# Designing an antibody Fv against a CAP domain-containing protein

The target is a CAP domain-containing protein from Actinomycetes: MTSLEKQVFDNVNAQRTANGCAALVVDASLQKAAHDYAAEMVRTHNFSHTSASGKSPTDRVKDAGYTRGGVGENIAMGFEGDPNGVVNNATYGWMSSSGHRANILNCGYTRTGVGYDSGNIDPNYADGSWVQVFG

The starting heavy chain (HC) and light chain (LC), each numbered sequentially, are: VH: QVQLVESGGNVVQPGRSLRLSCTASGFNIDSYDTHWVRQAPDKGLEWVAIIKPEEDDKFYADSVKGRFTISRDNSKDTLYLQMNSLRAEDTAVYYCAKGRSRLVGMSGFDVWGQGTTVTVSS VL: DIQMTQSPSTLSASVGDRVTITCRASQSVLKRLAWYQQKPGKAPKLLIYKASILESGVPSRFSGSGSGTEFTLTISGLQPDDFATYYCQQLYSYFTFGQGTKVEIK

This is the structural model for those sequences.
């Protein structure tokens, strides 16, 4: 887990504990899946929960060695170098989006991984690629 | 051709309500951030509200929060602004505008309507 | 709230001049800044997004620069069509506009 990935992890856990959920712990397989997919979205110019090769979040975590079921995923494009903005930006942060917020505040998740790539997914948009996977 | 057309501007008394409409063509209104922006006579631009494409997330400027409601009807490709408890300072030309970005709307507003005029006076 | 301050409020210039308009944010907005041109009775037109990227169809005499809290719009070789009011807008946290800069014929 890199410094910016750790800062996203810490920001998400702060939101969880403030809202009555237990803090997540890093899972090595979820971490690998998230880190690799953030880079893959940049490489393939594909911003989607379905990869360019047709893999779902469940497929990607299984490929990374995760054996439990019930995964969720948050992705973001932009916010280069801004881990607080990814989570907490008042307009576009994950906590300001109903679907992304629901994943962060799902108290049934106990494990996570966070990925960041500084590259550009779409040349008409800001740099940065972020993935959080929950399990 | 991407286009936005506002309607519903009128002269109303303080305390009254008014509903503005903005019809989109050439794009699906549920695929982009859409906004209301206003401009008082001989004044600058003031952002008023946003509705985001997924999950209908909505945000407002402090000056209108609690009084104005942004909404949309995707089947008609139409954006709305419900304006309640109108005040003299709400007098402005109201524009609807489209976010440039399909997924993350931090890249400016690339399409604007012609504006519709709201006058609040006794 | 992030406040945006433009300077100058008005400038007078001649065709062919190089003009520079400055925009200052009360806190960092990274490169989440757009520039607009507005002519009387018309809607604003997007010129520049992400501080420095020209919107399609905008003449290359327009350029933008800056990041964080200080930004500039430059028009190199002012044309008759460029006499208008210019606004900056931050898009980092909500969507605040500067107060505008009117560019007038000298």
């Amino acid at each position: 887990m890199t410094s910016l990935e750790k800062q996203v992890f810490d920001n998400v856990n702060a939101q969880r504990t403030a809202n009555g959920c237990a803090a997540l712990v890093v899972d090595a397989s979820l971490q690998k899946a998230a880190h690799d997919y953030a880079a893959e979205m940049v490489r393939t110019h594909n911003f989607s929960h379905t990869s360019a090769s047709g893999k779902s979040p469940t497929d990607r975590v299984k490929d990374a060695g995760y054996t439990r079921g019930g995964v969720g995923e948050n992705i973001a494009m932009g916010f280069e170098g801004d881990p607080n903005g990814v989570v907490n930006n008042a307009t576009y942060g994950w906590m300001s989006s109903s679907g992304h917020r629901a994943n962060i505040l799902n108290c049934g998740y106990t494990r996570t991984g966070v990925g960041y790539d500084s590259g550009n997914i779409d040349p008409n948009y800001a740099d940065g690629s972020w993935v959080q996977v929950f399990g | 051709q991407v286009q936005l057309v506002e309607s519903g501007g009128n002269v109303v008394q303080p305390g009254r309500s008014l509903r503005l409409s903005c019809t989109a063509s050439g794009f699906n209104i549920d695929s982009y951030d859409t906004h209301w922006v206003r401009q008082a006579p001989d004044k600058g631009l003031e952002w008023v509200a946003i509705i985001k494409p997924e999950e209908d997330d909505k945000f407002y400027a402090d000056s209108v929060k609690g009084r104005f409601t942004i909404s949309r009807d995707n089947s008609k490709d139409t954006l709305y602004l419900q304006m309640n408890s109108l005040r003299a300072e709400d007098t402005a030309v109201y524009y609807c505008a489209k976010g440039r970005s399909r997924l993350v709307g931090m890249s400016g507003f690339d399409v604007w309507g012609q504006g519709t005029t709201v006058t609040v006076s006794s | 709230d992030i406040q945006m301050t433009q300077s100058p409020s008005t400038l007078s210039a001649s065709v062919g001049d190089r003009v520079t308009i400055t925009c200052r944010a009360s806190q960092s907005v990274l490169k989440r800044l757009a520039w607009y041109q507005q002519k009387p009775g018309k809607a604003p037109k997007l010129l520049i997004y992400k501080a420095s990227i020209l919107e399609s169809g905008v003449p290359s005499r327009f350029s933008g620069s800056g990041s964080g809290t200080e930004f500039t719009l430059t028009i190199s070789g002012l044309q008759p069509d460029d006499f208008a009011t210019y606004y900056c807008q931050q898009l980092y946290s909500y969507f605040t506009f500067g107060q505008g800069t009117k560019v007038e014929i000298k």

All structures and binding outcomes here are computed predictions, not assay results.

## 1. HC S107D

Q: Is the HC S107D variant an improvement over the starting design for binding the target?

A: No, it is predicted to be on par. HC Ser107, in CDR-H3, only grazes target Asn124, and aspartate makes no stable contact, so there seems little to lose. The starting design stays.

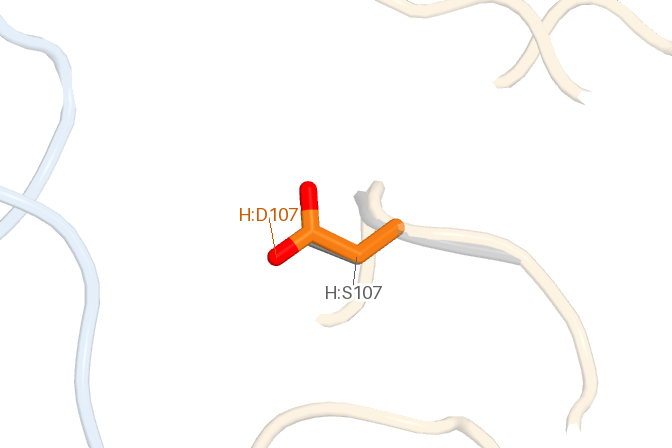
HC S107D, with the old side chain gray and the new one orange; target residues, blue in other close-ups, are too distant to draw. In every panel, a dashed line is a polar contact in that particular model; a bond that most other predictions lack is treated as absent in the text.

## 2. HC E55G, LC R32Y

Q: If built, would the variant with HC E55G and LC R32Y beat the starting design?

A: Most likely yes, by prediction, and both changes are kept. In CDR-L1, LC Arg32 merely brushes target Gly78, Phe79 and Glu80. Tyrosine hydrogen-bonds to the target's Phe79 backbone and rests against Ala126, while LC Tyr49 and LC Tyr92 gain packing. HC position 55 remains peripheral. The tyrosine's ring and hydroxyl plausibly explain the gain, but neither change is tested alone.

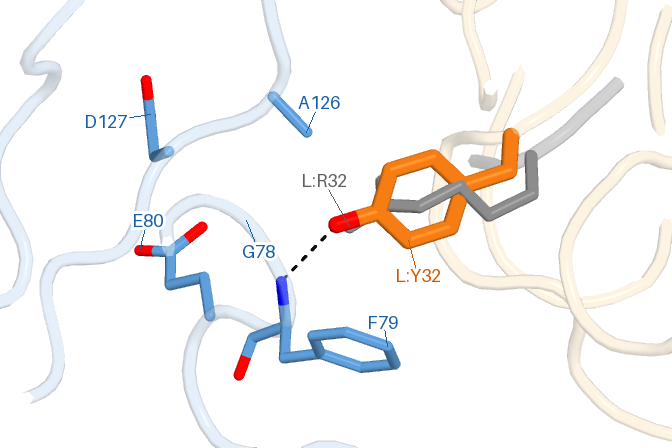
LC R32Y beside target Phe79, Glu80 and Ala126.

## 3. HC D57K, LC Y32F, Y49G, Y92E

Q: Is it correct that combining HC D57K with LC Y32F, Y49G and Y92E outperforms the best design so far?

A: Incorrect; it is predicted to underperform badly. The changes remove groups that hydrogen-bond to target Ser98, Phe79, Asn124 and Asp82, respectively. The variant cannot be placed reliably on the target, so blaming those losses is an inference.

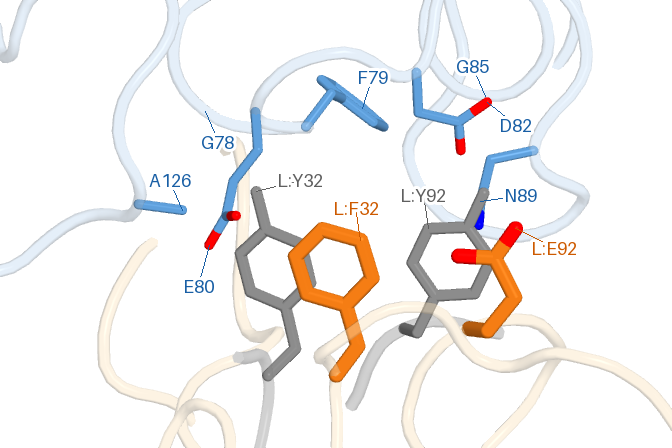
LC Y92E and Y32F with target Phe79, Asp82, Asn89 and Ala126.

## 4. HC D33V

Q: Does the HC D33V variant bind more tightly or more loosely than the best design so far?

A: More loosely, the prediction says. HC Asp33, in CDR-H1, touches and hydrogen-bonds to target Tyr92. Valine's side chain cannot form that bond and makes no lasting contact, and HC Phe59 also loses target Ser96. This suggests that target Tyr92 benefits from a polar partner.

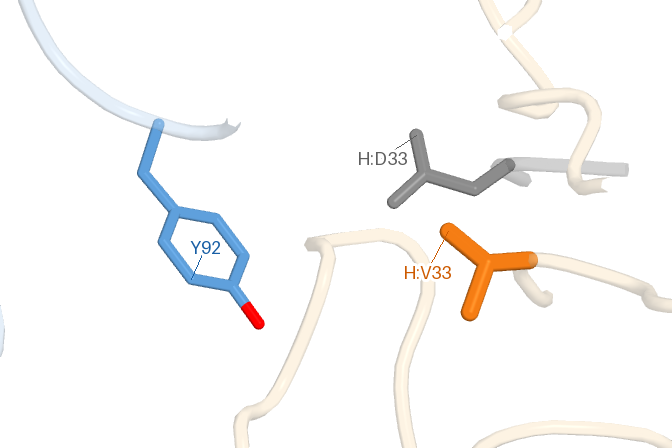
HC D33V beside target Tyr92.

## 5. HC S107R

Q: Is the HC S107R variant an improvement over the best design so far?

A: No, it is a predicted step backward. Serine skims target Asn124 and Tyr125, and arginine skims only Asn124. HC Met106 trades target Phe79 for Ala126, while target Tyr92 loses its bond to HC Gly105 and its packing with HC Lys52. The long side chain may disturb CDR-H3 where the shorter aspartate does not.

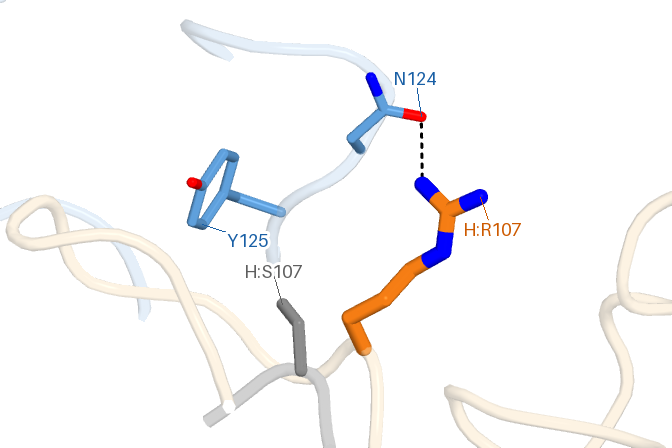
HC S107R near target Asn124 and Tyr125.

## 6. HC G105Y, LC S93L

Q: If built, would the variant with HC G105Y and LC S93L beat the best design so far?

A: Probably not; it is expected to fall short. HC Gly105 hydrogen-bonds to target Tyr92 through its backbone, whereas tyrosine offers only packing there. HC Asp57 loses its bond to target Ser98, and HC Phe59 its contact with target Ser96. LC position 93 is marginal either way, so bulk at HC 105 is the likelier, though unproven, cause.

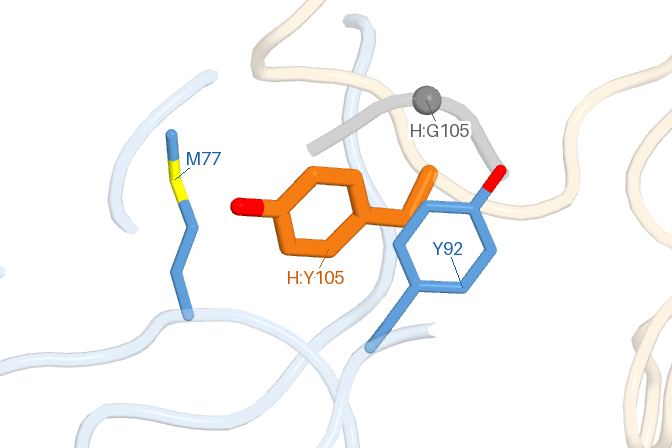
HC G105Y with target Met77 and Tyr92.

## 7. HC I50V, F59D, L103F

Q: Is it correct that the variant with HC I50V, F59D and L103F outperforms the best design so far?

A: Incorrect; its computed binding is weaker. In CDR-H2, HC Val50 loses a faint contact with target Tyr92, and HC Asp59 lacks the ring that lay against target Ser96. HC Phe103 meets target Phe47 and Met77, as leucine does. The HC Asp57 bond to target Ser98 and LC Tyr49 packing against target Asn124 also disappear. A loosened CDR-H2 may be responsible.

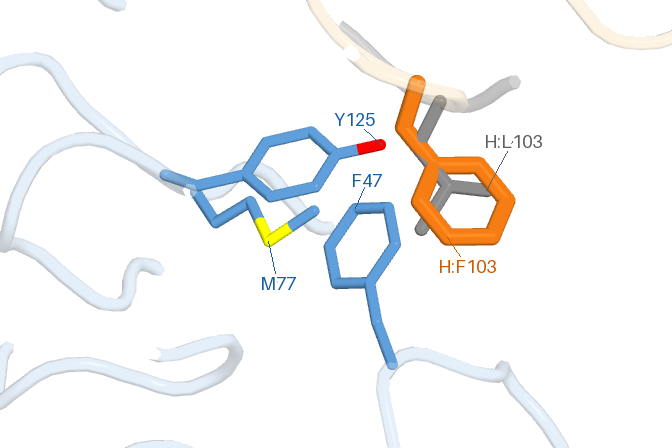
HC L103F with target Phe47, Met77 and Tyr125.

## 8. LC F95N

Q: Does the LC F95N variant bind more tightly or more loosely than the best design so far?

A: More tightly, as modelled, so it is kept. LC Phe95, in CDR-L3, lies against target Thr91 and Tyr92; the smaller asparagine instead hydrogen-bonds to that tyrosine. HC Ile50, Phe59 and Gly105 gain contacts with target Tyr92, Thr91 and Tyr125, respectively. These gains apparently outweigh losing the HC Asp33 bond and some packing by HC Lys52 and Leu103.

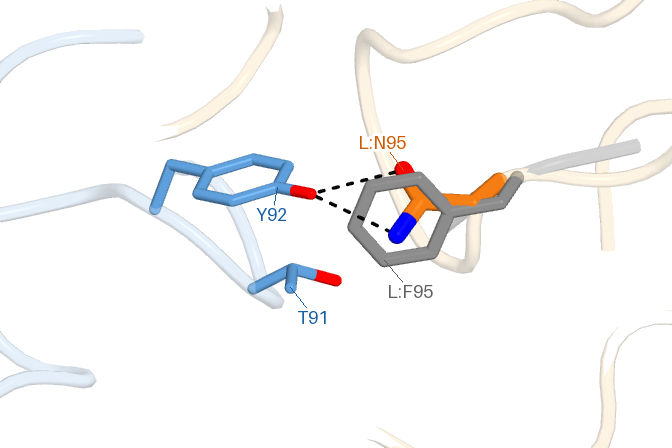
LC F95N beside target Thr91 and Tyr92.

## 9. HC R100A, G105P, M106H, LC L91S

Q: Is the variant with HC R100A, G105P, M106H and LC L91S an improvement over the best design so far?

A: No, it is a large predicted step backward. HC Pro105, which has no backbone NH, loses glycine's bond to target Tyr125. HC His106 meets that tyrosine but abandons methionine's contacts with target Phe79 and Tyr92, and LC Ser93 and Asn95 lose their hydrogen bonds. HC Arg100 and LC Leu91 hardly reach the target, so suspicion falls on HC 105 and 106, without proof.

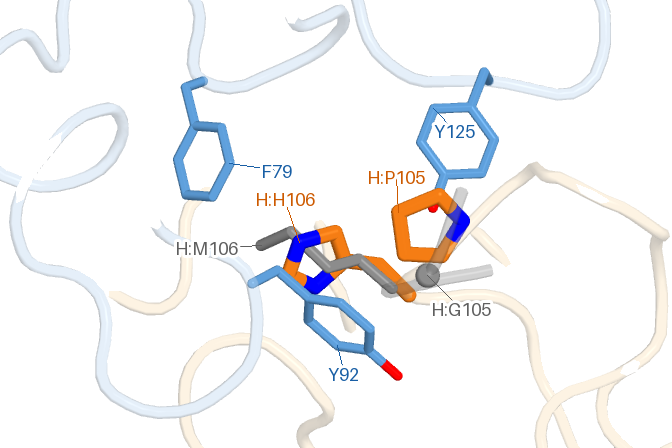
HC M106H and G105P with target Phe79, Tyr92 and Tyr125.

## 10. HC R100G, LC Y94F

Q: If built, would the variant with HC R100G and LC Y94F beat the best design so far?

A: Probably not; it is predicted to fall far short. LC Phe94 preserves tyrosine's contact with target Ala90 and backbone bond to target Thr91, and HC position 100 stays marginal. HC Ile50 loses target Tyr92, while LC Tyr49 gains a bond to target Asn124. These contacts do not explain so large a drop; glycine may make CDR-H3 too flexible.

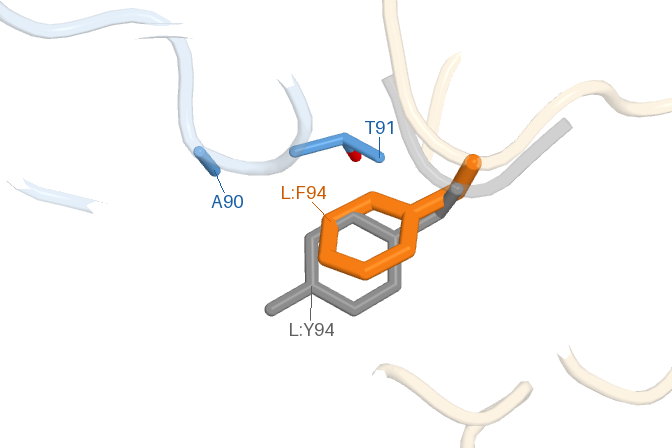
LC Y94F beside target Ala90 and Thr91.

## 11. HC V104A, LC N95H

Q: Is it correct that the variant with HC V104A and LC N95H outperforms the best design so far?

A: Incorrect; it underperforms in the prediction. HC Val104 nestles against target Phe47, Met77 and Tyr125, whereas alanine touches target Tyr92 and bonds to Tyr125 through its own backbone. LC His95 retains a bond to target Tyr92. Hydrogen bonds appear elsewhere, so lost hydrophobic packing is a plausible cause, although the changes are not separated.

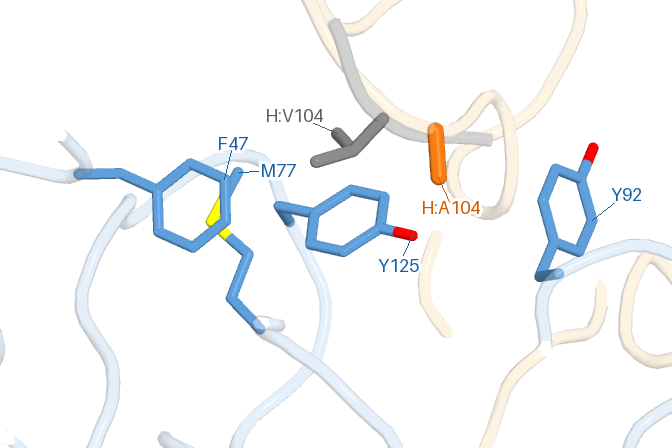
HC V104A with target Phe47, Met77, Tyr92 and Tyr125.

## 12. HC S101F, LC Y32L, Y94V

Q: Does combining HC S101F with LC Y32L and Y94V give tighter or looser binding than the best design so far?

A: Looser, by prediction. HC Phe101 adds target Asn124 to serine's contact with Tyr125. However, LC Leu32 loses both the bond to target Phe79 and the contact with Ala126, LC Val94 gives up target Ala90, and LC Asn95 loses its bond. This fits a need for tyrosine at LC 32 without establishing it.

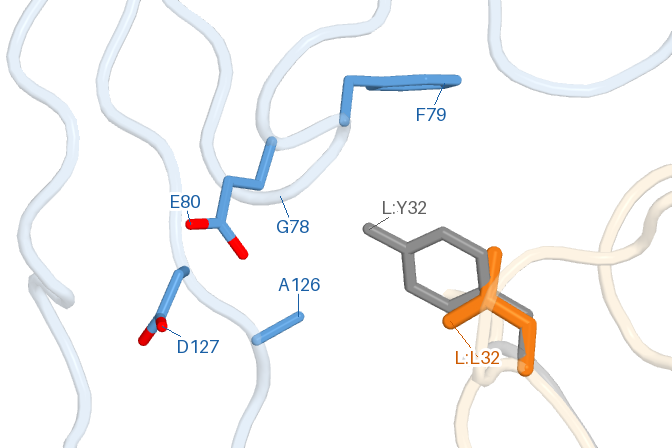
LC Y32L with target Phe79, Glu80 and Ala126.

## 13. HC G105T

Q: Is the HC G105T variant an improvement over the best design so far?

A: No, it is a computed step backward. Threonine hydrogen-bonds to target Tyr92 but forfeits glycine's backbone bond to target Tyr125. As with tyrosine and proline, adding a side chain may hinder the backbone geometry that glycine allows.

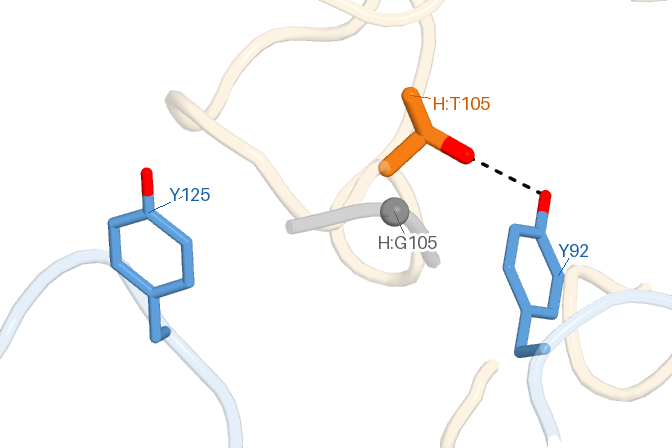
HC G105T with target Tyr92 and Tyr125.

## 14. HC D57I, F59W

Q: If built, would the variant with HC D57I and F59W beat the best design so far?

A: Probably not; its predicted binding is far weaker. HC Asp57 hydrogen-bonds to the backbone and side chain of target Ser98, and HC Phe59 covers target Thr91 and Ser96. Isoleucine cannot replace those bonds, and tryptophan may be too large. No trustworthy structure emerges to check either idea.

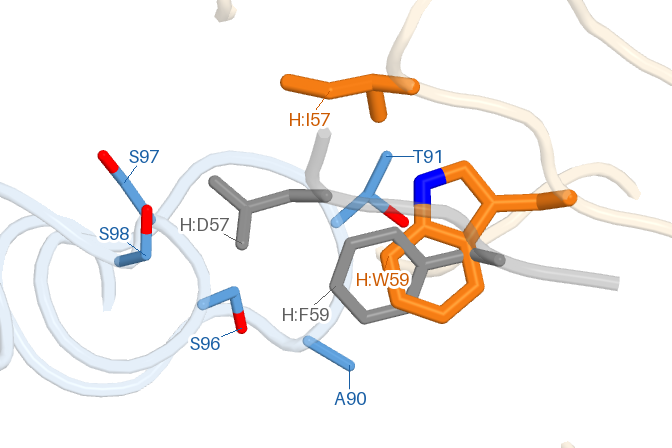
HC F59W and D57I with target Thr91, Ser96, Ser97 and Ser98.

## 15. LC K50L, S93L, Y94R

Q: Is it correct that the variant with LC K50L, S93L and Y94R outperforms the best design so far?

A: Correct, according to the prediction, and all three changes carry forward. In CDR-L2, LC Leu50 drops lysine's bond to the target Tyr125 backbone but still lies against Tyr125 and Ala126, a surface that may suit an uncharged side chain. LC Leu93 swaps a bond to target Thr91 for contact with Ala90, while LC Arg94 keeps only its backbone bond to target Thr91. HC Asp33 replaces LC Asn95 in bonding to target Tyr92. No single contact clearly explains the gain.

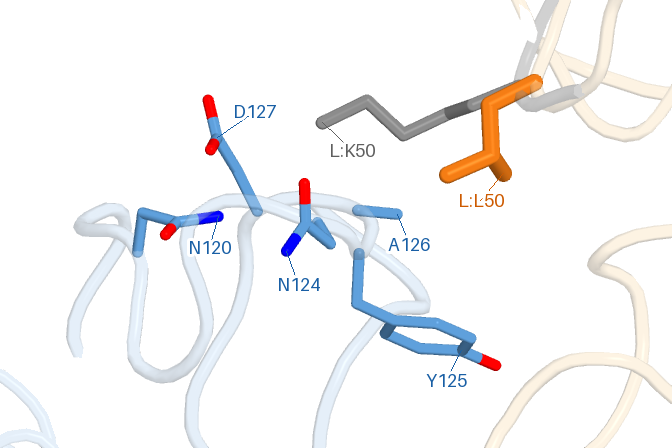
LC K50L beside target Asn124, Tyr125 and Ala126.

## 16. HC K52R, L103T, S107T, LC L93S

Q: Does the variant with HC K52R, L103T, S107T and LC L93S bind more tightly or more loosely than the best design so far?

A: More tightly, as computed, and all four changes are kept. HC Arg52 leans on target Tyr92, replacing lysine's bonds to the target's Thr91 and Ser96 backbones. HC Thr107, a methyl group larger than serine, now presses against target Tyr125, which HC Ser101 releases. HC position 103 has no stable contact before or after. The restored LC Ser93 bonds to target Thr91, and LC Asn95 takes back the bond to target Tyr92 from HC Asp33. Credit belongs to the combination.

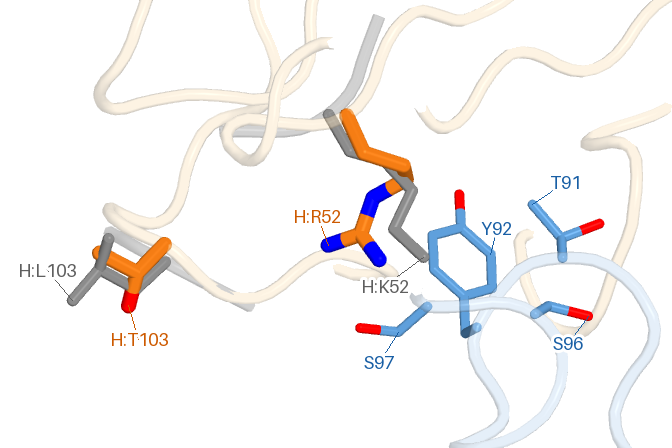
HC K52R and L103T with target Thr91, Tyr92, Ser96 and Ser97.

## What this target wants from a binder

Variant 16 is the overall best, predicted to bind far better than the start. It carries HC K52R, E55G, L103T and S107T, with LC R32Y, K50L, Y94R and F95N.

Its sequence is: VH: QVQLVESGGNVVQPGRSLRLSCTASGFNIDSYDTHWVRQAPDKGLEWVAIIRPEGDDKFYADSVKGRFTISRDNSKDTLYLQMNSLRAEDTAVYYCAKGRSRTVGMTGFDVWGQGTTVTVSS VL: DIQMTQSPSTLSASVGDRVTITCRASQSVLKYLAWYQQKPGKAPKLLIYLASILESGVPSRFSGSGSGTEFTLTISGLQPDDFATYYCQQLYSRNTFGQGTKVEIK

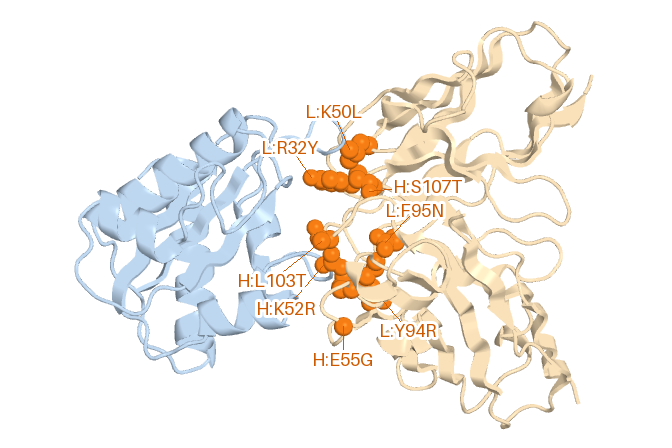
The final complex, with the target pale blue, the binder pale orange and side chains that differ from the start as orange spheres.

The predictions favor surrounding target Tyr92 with packing from HC Ile50, Arg52 and Met106, plus a small polar partner, LC Asn95. Around target Tyr125 they favor compact or aliphatic residues: HC Gly105 for its backbone bond, HC Thr107, LC Leu50 and HC Val104, which also covers target Phe47 and Met77.

Elsewhere they favor tyrosines at LC 32, 49 and 92, which hydrogen-bond to target Phe79, Asn124 and Asp82, respectively. Target Ser98 pairs with the HC Asp57 carboxylate, while target Thr91 meets the HC Phe59 ring, LC Ser93 and the LC 94 backbone.

Single changes argue against valine at HC 33, threonine at HC 105 and arginine at HC 107. Less certainly, because the changes come in groups, the predictions also disfavor removing the LC tyrosines at 32, 49 and 92 or replacing HC Asp57, Phe59, Arg100, Val104 or Met106.